Designing a nanobody against CPXM1

A tryptophan, with acidic and basic residues nearby, marks a patch of loops on the target, human probable carboxypeptidase X1 (CPXM1).

Target sequence: TGCPPLGLESLRVSDSRLEASSSQSFGLGPHRGRLNIQSGLEDGDLYDGAWCAEEQDADPWFQVDAGHPTRFSGVITQGRNSVWRYDWVTSYKVQFSNDSRTWWGSRNHSSGMDAVFPANSDPETPVLNLLPEPQVARFIRLLPQTWLQGGAPCLRAEILAC

Starting nanobody: EVQLLESGGGEVQPGGSLRLSCAASGFTFSSYAISWYRQAPGKQREWVSTIYSGGKTNYAESVKGRFTISRDNAKNTLYLQMSSLRAEDTAVYYCARHGSKGDYAFDYWGQGTLVTVKP

Predicted structure:
Amino acid sequence: TGCPPLGLESLRVSDSRLEASSSQSFGLGPHRGRLNIQSGLEDGDLYDGAWCAEEQDADPWFQVDAGHPTRFSGVITQGRNSVWRYDWVTSYKVQFSNDSRTWWGSRNHSSGMDAVFPANSDPETPVLNLLPEPQVARFIRLLPQTWLQGGAPCLRAEILAC
Amino acid sequence: EVQLLESGGGEVQPGGSLRLSCAASGFTFSSYAISWYRQAPGKQREWVSTIYSGGKTNYAESVKGRFTISRDNAKNTLYLQMSSLRAEDTAVYYCARHGSKGDYAFDYWGQGTLVTVKP
Repeated sequence: TGCPPLGLESLRVSDSRLEASSSQSFGLGPHRGRLNIQSGLEDGDLYDGAWCAEEQDADPWFQVDAGHPTRFSGVITQGRNSVWRYDWVTSYKVQFSNDSRTWWGSRNHSSGMDAVFPANSDPETPVLNLLPEPQVARFIRLLPQTWLQGGAPCLRAEILAC
Repeated sequence: EVQLLESGGGEVQPGGSLRLSCAASGFTFSSYAISWYRQAPGKQREWVSTIYSGGKTNYAESVKGRFTISRDNAKNTLYLQMSSLRAEDTAVYYCARHGSKGDYAFDYWGQGTLVTVKP
């Protein structure tokens, strides 16, 4: 009954359509922010299991370009899959755009303010948030608001869209 | 500031046991993989064991079955239980915090604790 995955997990959305405000390293870049992606196990393997913004990034965001106007209906997030360090986002906001320049937020009808979605509390359990109202846009951003104390904003995601 | 303080070293006869501790402060201990390394005089530093943030453990082949790594997240303390000790285990033992995977470097080290196994 709900909208299907856009395709972060399945790789239907290519790496070139994923962007972020910052990354701690190449192996924690936006191309790693895909639901269920797993870390490598060897010390020389550069790829870990999440996107992680730099710790000093005051306005972290993770962005998906759907490539065309798309009806976004929900977001699924996970924390960081890692053999080295666990991190996770505990709340986030969602924004949309048609041109990646002008953004509007998903709103909470009750308060009239931007909605804040509860996110993760462990590295692996996926958490689904349906948008209060689906939005038609080309771009969607997740904007971490809070995360594990003493850690960094890290996530893996899937987007539900029709 | 991140600090790692090793203790528990000493002299022991072959076949004996020792328990090393590493007290951690200045960071969220439970979120990091932490390792033990050792360095004998005149030799390169050698990896001994790692405990990962989720509790999984791994060991160098030379210590497997004799050493046990553990952590107490409530006390911010890493342990290494050593048994069946041999002369070749003589070394200064260090605990080290892993950085994020993309950094490669262990980003903080303790000052070490000496273990001497009499020949």

All structures and outcomes here are computed predictions, untested by experiment. Numbering runs sequentially along each chain, not by an antibody scheme. Each step makes replacements in the binding loops (CDRs) of the parent, the best design so far. Residues belong to the binder unless marked as the target's.

Step 1. Problem: What is the expected effect on binding of tyrosines in place of Lys101 and Gly102 in CDR3? Solution: None is expected, so the parent stays. With or without the aromatic rings, the binder cannot be placed reliably on the target.

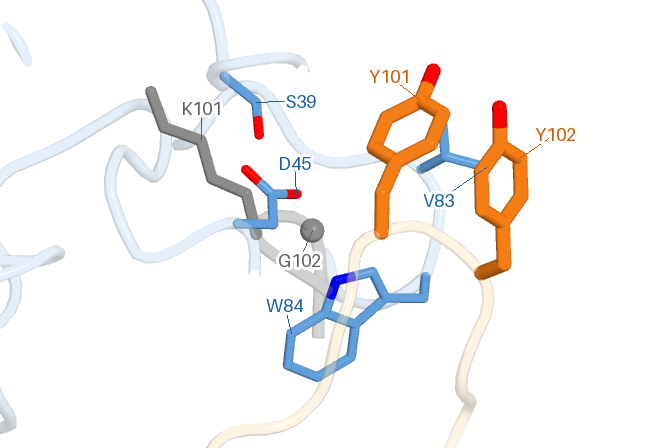
Tyrosines in place of Lys101 and Gly102 near target Asp45 and Trp84, with the parent overlaid on the new pose, old side chains gray, new ones orange and target residues blue. The close-ups each come from a single predicted structure, whose polar contacts are dashed; only those that persist from model to model count as bonds in the text.

Step 2. Problem: Which way does valine in place of Gly54 in CDR2 shift affinity? Solution: Neither way; predicted binding stays equally poor. The added hydrophobic bulk leaves the binder's position unresolved.

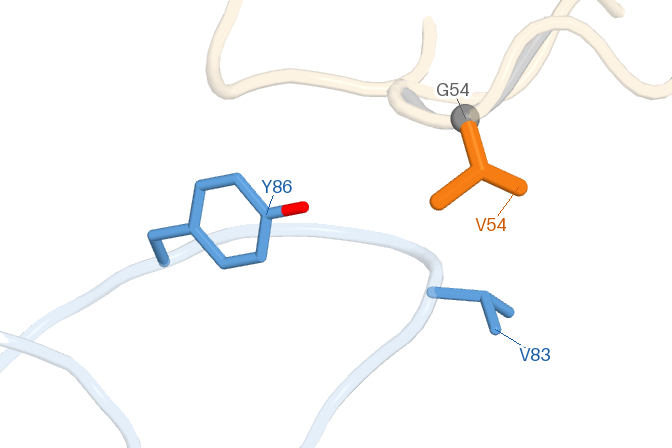
Valine in place of Gly54 near target Val83 and Tyr86, with the parent overlaid on the new pose.

Step 3. Problem: Gain, loss or no change from threonine in place of Lys101 and serine in place of Asp103? Solution: A predicted gain, and both replacements carry forward. Two CDR3 charges give way to small hydroxyl-bearing side chains, but the pose remains too uncertain for contacts to explain the benefit.

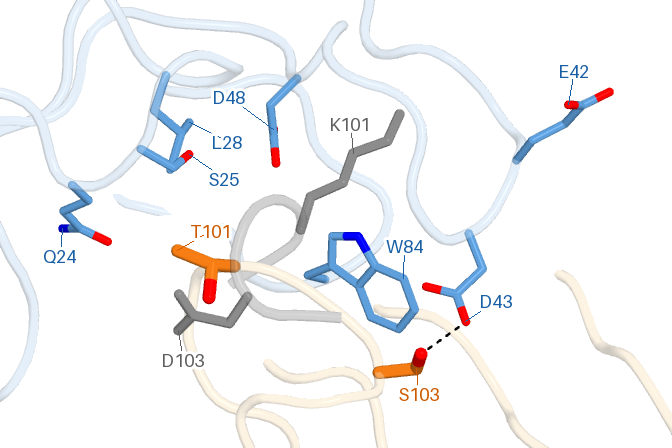
Threonine in place of Lys101 and serine in place of Asp103, with target Gln24, Asp43, Asp48 and Trp84.

Step 4. Problem: Are tyrosine in place of Ser100 and proline in place of Thr101 expected to increase affinity? Solution: No; a decrease is expected. The pair adds bulk and stiffness to CDR3, but no dependable pose shows the cause.

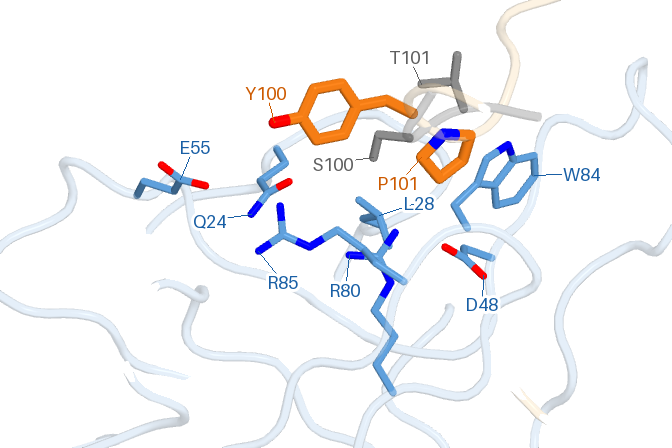
Tyrosine in place of Ser100 and proline in place of Thr101 near target Arg80 and Trp84, with the parent overlaid on the new pose.

Step 5. Problem: With asparagine in place of Ser31 in CDR1 and tyrosine in place of Ser100, how does the binder compare with the parent? Solution: Its predicted binding is probably worse, and its placement is still unclear. Tyr100 features in this setback and the previous one, though never alone.

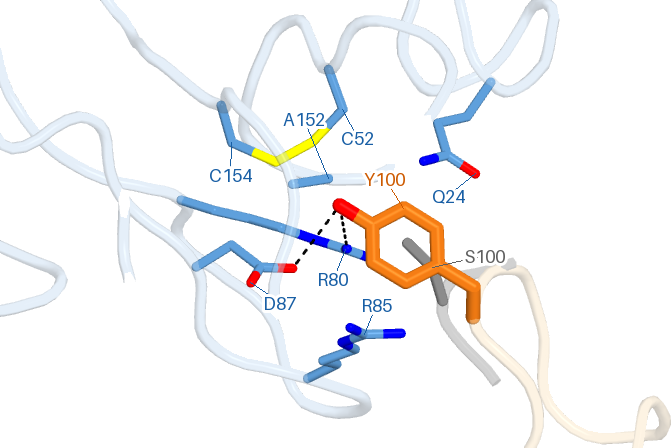
Tyrosine in place of Ser100, with target Gln24, Arg80 and Arg85.

Step 6. Problem: What is expected from lysine in place of Ser100, serine in place of Gly102 and glycine in place of Ser103? Solution: Binding is expected to diminish. CDR3 gains a charge and its flexible glycine moves along, with no trustworthy contacts to interpret.

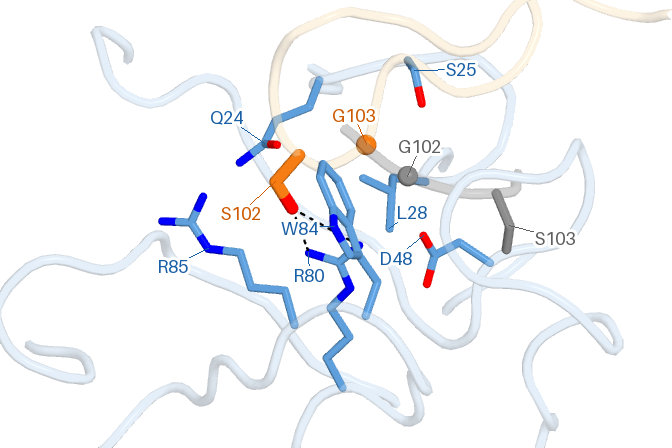
Serine in place of Gly102 and glycine in place of Ser103 near target Asp48 and Trp84, with the parent overlaid on the new pose.

Step 7. Problem: In which direction does histidine in place of Ser31 move affinity? Solution: Neither; predicted affinity is about the same, so the parent stays. A credible pose does emerge, with His31 forming a backbone-to-backbone hydrogen bond with target Tyr86 and resting against target Tyr86, Trp88 and Leu148. These contacts bring no clear advantage.

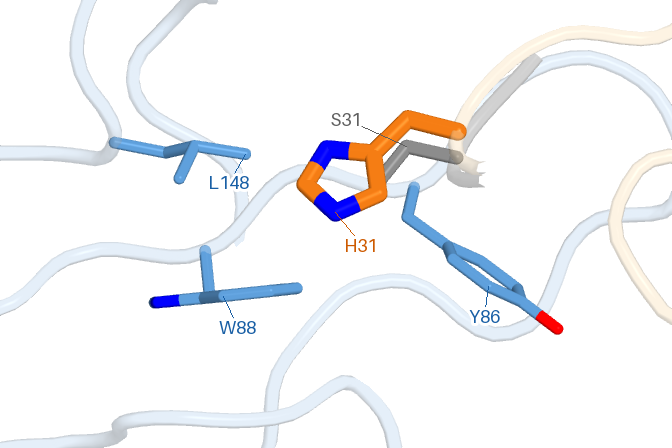
Histidine in place of Ser31, with target Tyr86, Trp88 and Leu148.

Step 8. Problem: Gain, loss or no change from threonine in place of Ser53 and arginine in place of Lys56 in CDR2? Solution: A large predicted gain, and both carry forward. Where the parent has no settled pose, Thr53 now hydrogen-bonds to the backbone of target Ser82 and Val83, pairs its own backbone with target Val83, and lies along target Val83 through Tyr86. Arg56 only grazes target Leu41 and Val83. Threonine keeps serine's hydroxyl and adds a methyl group, which plausibly improves the fit, although neither replacement is tested alone.

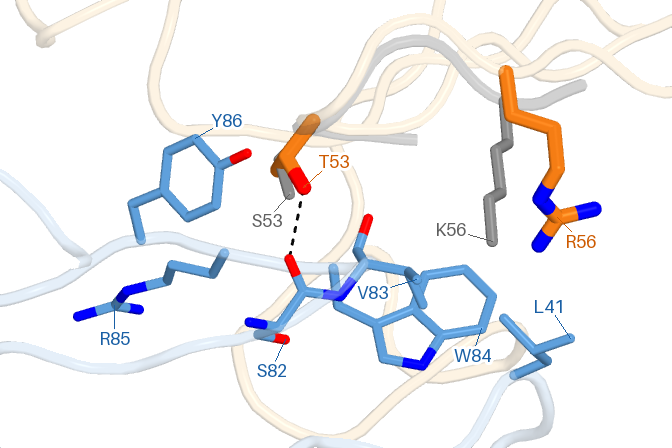
Threonine in place of Ser53 and arginine in place of Lys56, with target Leu41 and Ser82 through Tyr86.

Step 9. Problem: Should affinity increase with histidine in place of Ser31, tyrosine in place of Ser100 and arginine in place of Gly102? Solution: No; little change is expected, and the parent stays. His31 adds contact with target Trp88. Tyr100 trades serine's side-chain hydrogen bonds to target Gln24 and Arg80 for packing against target Gln24, Arg85 and Ala152. Arg102 meets target Asp45 and Trp84, Ser103 leaves that tryptophan, and Arg56 gains a salt bridge to target Glu42. Gains and losses may cancel.

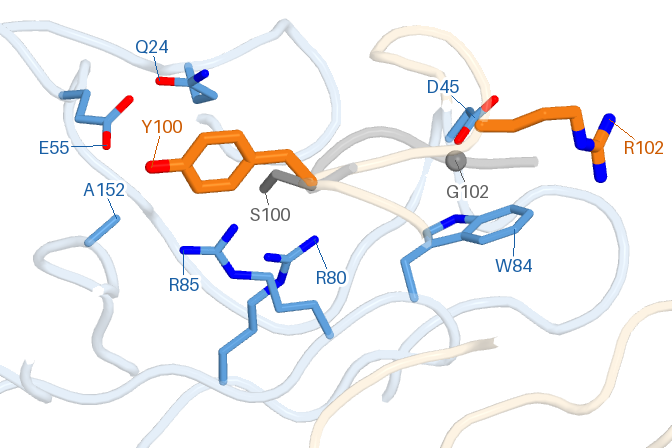
Tyrosine in place of Ser100 and arginine in place of Gly102, with target Gln24, Asp45, Arg80 and Trp84.

Step 10. Problem: With only arginine in place of Gly102, how does the binder compare with the parent? Solution: It is predicted to bind worse. Glycine scarcely reaches the target, whereas arginine forms a salt bridge with target Asp48 and hydrogen bonds to target Ser39 and nearby backbone. However, Thr53 loses a hydrogen bond to target Val83, and Ser103 leaves target Trp84. Those losses, or the cost of stripping water from arginine, may outweigh the new contacts.

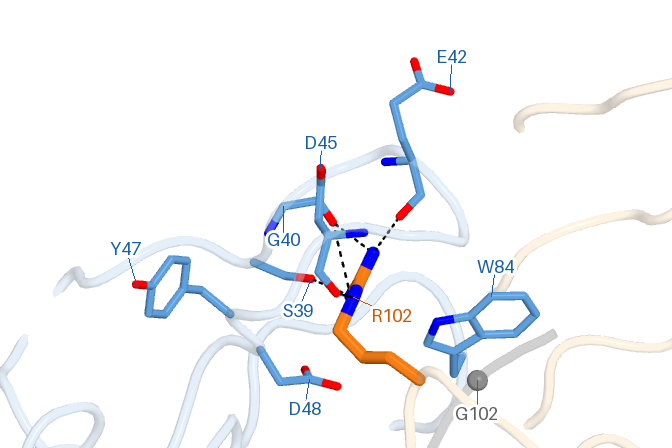
Arginine in place of Gly102, with target Ser39, Asp45, Asp48 and Trp84.

Step 11. Problem: What is the expected effect of methionine in place of Ser30 in CDR1 and glutamine in place of Ser100? Solution: Essentially none is expected, and neither is kept. Either side chain at position 30 merely brushes target Tyr86. Gln100 gives up the hydrogen bonds to target Gln24 and Arg80, perhaps offset by new ones from Arg56 to target Leu41 and from the Gly99 backbone to target Arg85.

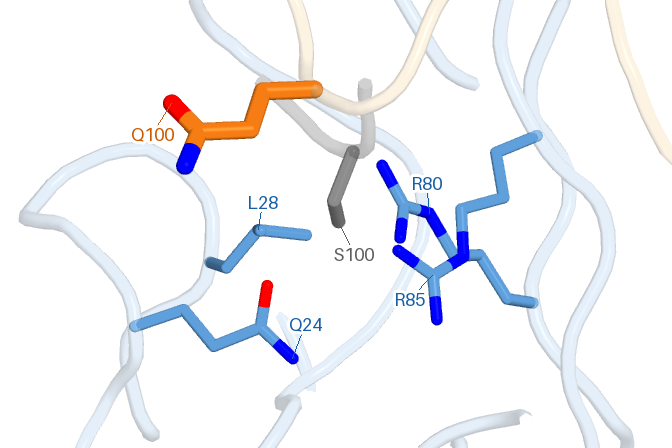
Glutamine in place of Ser100, with target Gln24, Arg80 and Arg85.

Step 12. Problem: Which way does affinity shift with arginine in place of Thr50 in CDR2 and proline in place of Thr101? Solution: Predicted affinity rises sharply, and both carry forward. Thr50 makes no lasting contact, but Arg50 forms a salt bridge with target Asp43 and leans on target Trp84. Thr101 skims target Gln24, Ser25 and Leu28, whereas Pro101 nestles against target Leu46, Tyr47, Asp48 and Trp84. Charge pairing and packing around the tryptophan seem to outweigh the hydrogen bonds that Ser100 loses, though the credit cannot be divided between the replacements.

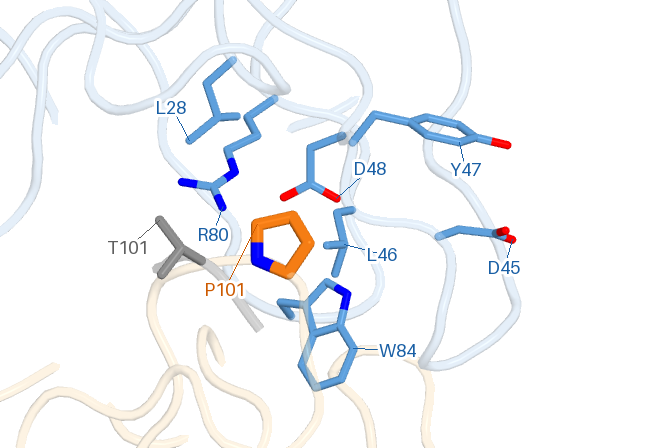
Proline in place of Thr101, with target Leu46, Tyr47, Asp48 and Trp84.

Step 13. Problem: Gain, loss or no change from glutamate in place of Thr53 and tryptophan in place of Gly99 in CDR3? Solution: A large predicted loss. The defined pose disappears, and with it the contacts between position 53 and target Ser82 through Tyr86. Either larger side chain could be crowding the interface.

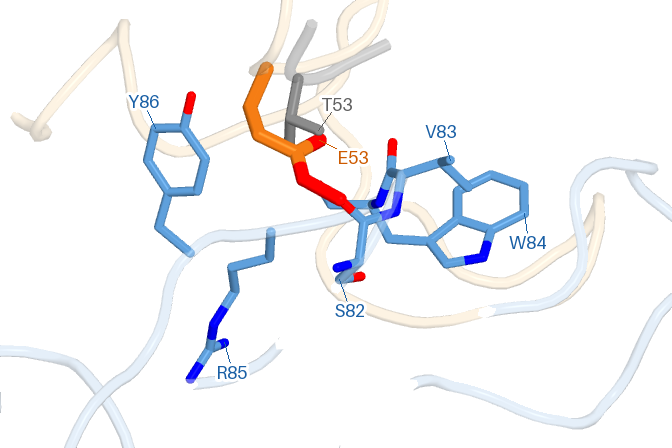
Glutamate in place of Thr53, with target Ser82 through Tyr86.

Step 14. Problem: Is glutamate in place of Gly99 expected to increase affinity? Solution: No; a decrease is expected. Glycine makes only glancing contact with target Arg80 and Arg85. Glutamate forms a salt bridge with the latter but approaches the like charge of target Glu55. Repulsion may contribute, and since the design with tryptophan here also suffers, this position may need glycine's small size or flexibility.

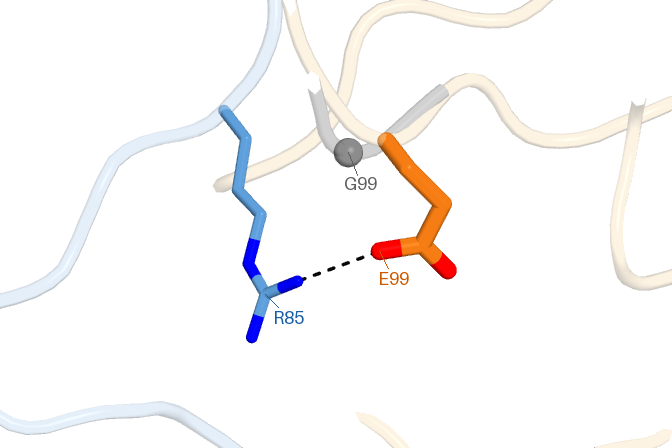
Glutamate in place of Gly99, with target Arg85.

The best design comes from step 12 and is predicted to bind far better than the start. It carries Arg50, Thr53, Arg56, Pro101 and Ser103.

Final sequence: EVQLLESGGGEVQPGGSLRLSCAASGFTFSSYAISWYRQAPGKQREWVSRIYTGGRTNYAESVKGRFTISRDNAKNTLYLQMSSLRAEDTAVYYCARHGSPGSYAFDYWGQGTLVTVKP

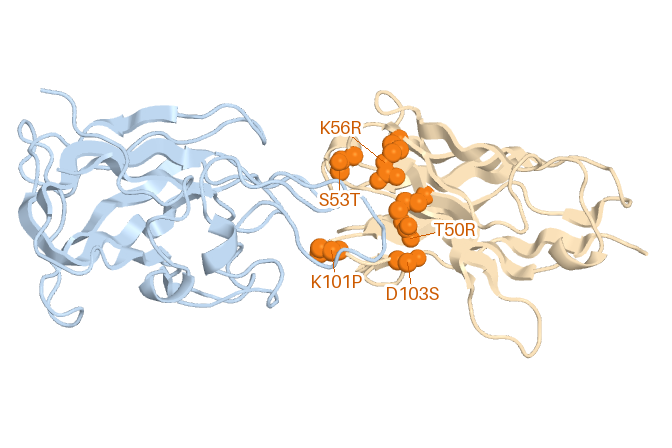
The final complex, with the target pale blue, the binder pale orange and side chains that differ from the start as orange spheres.

The predictions favor a binder that surrounds target Trp84, here with Ala33, Arg50, Tyr52, Thr53, His98 and Pro101. Backbone hydrogen bonds join Ser31 to target Tyr86 and Ala33 to target Trp84, while Tyr32 rests on target Arg85. The favored side chains are a long, positive one at 50 and a hydrogen-bonding aromatic at 52, both facing target Asp43, a small, branched hydroxyl-bearing one at 53, and a compact ring at 101. Arg56 adds a hydrogen bond to the backbone of target Leu41.

The predictions show no clear reward for larger residues at 30, 31 or 100. They argue against replacing Gly99, against arginine alone at 102 and, less certainly, against glutamate at 53. A new salt bridge is not reason enough to keep a replacement.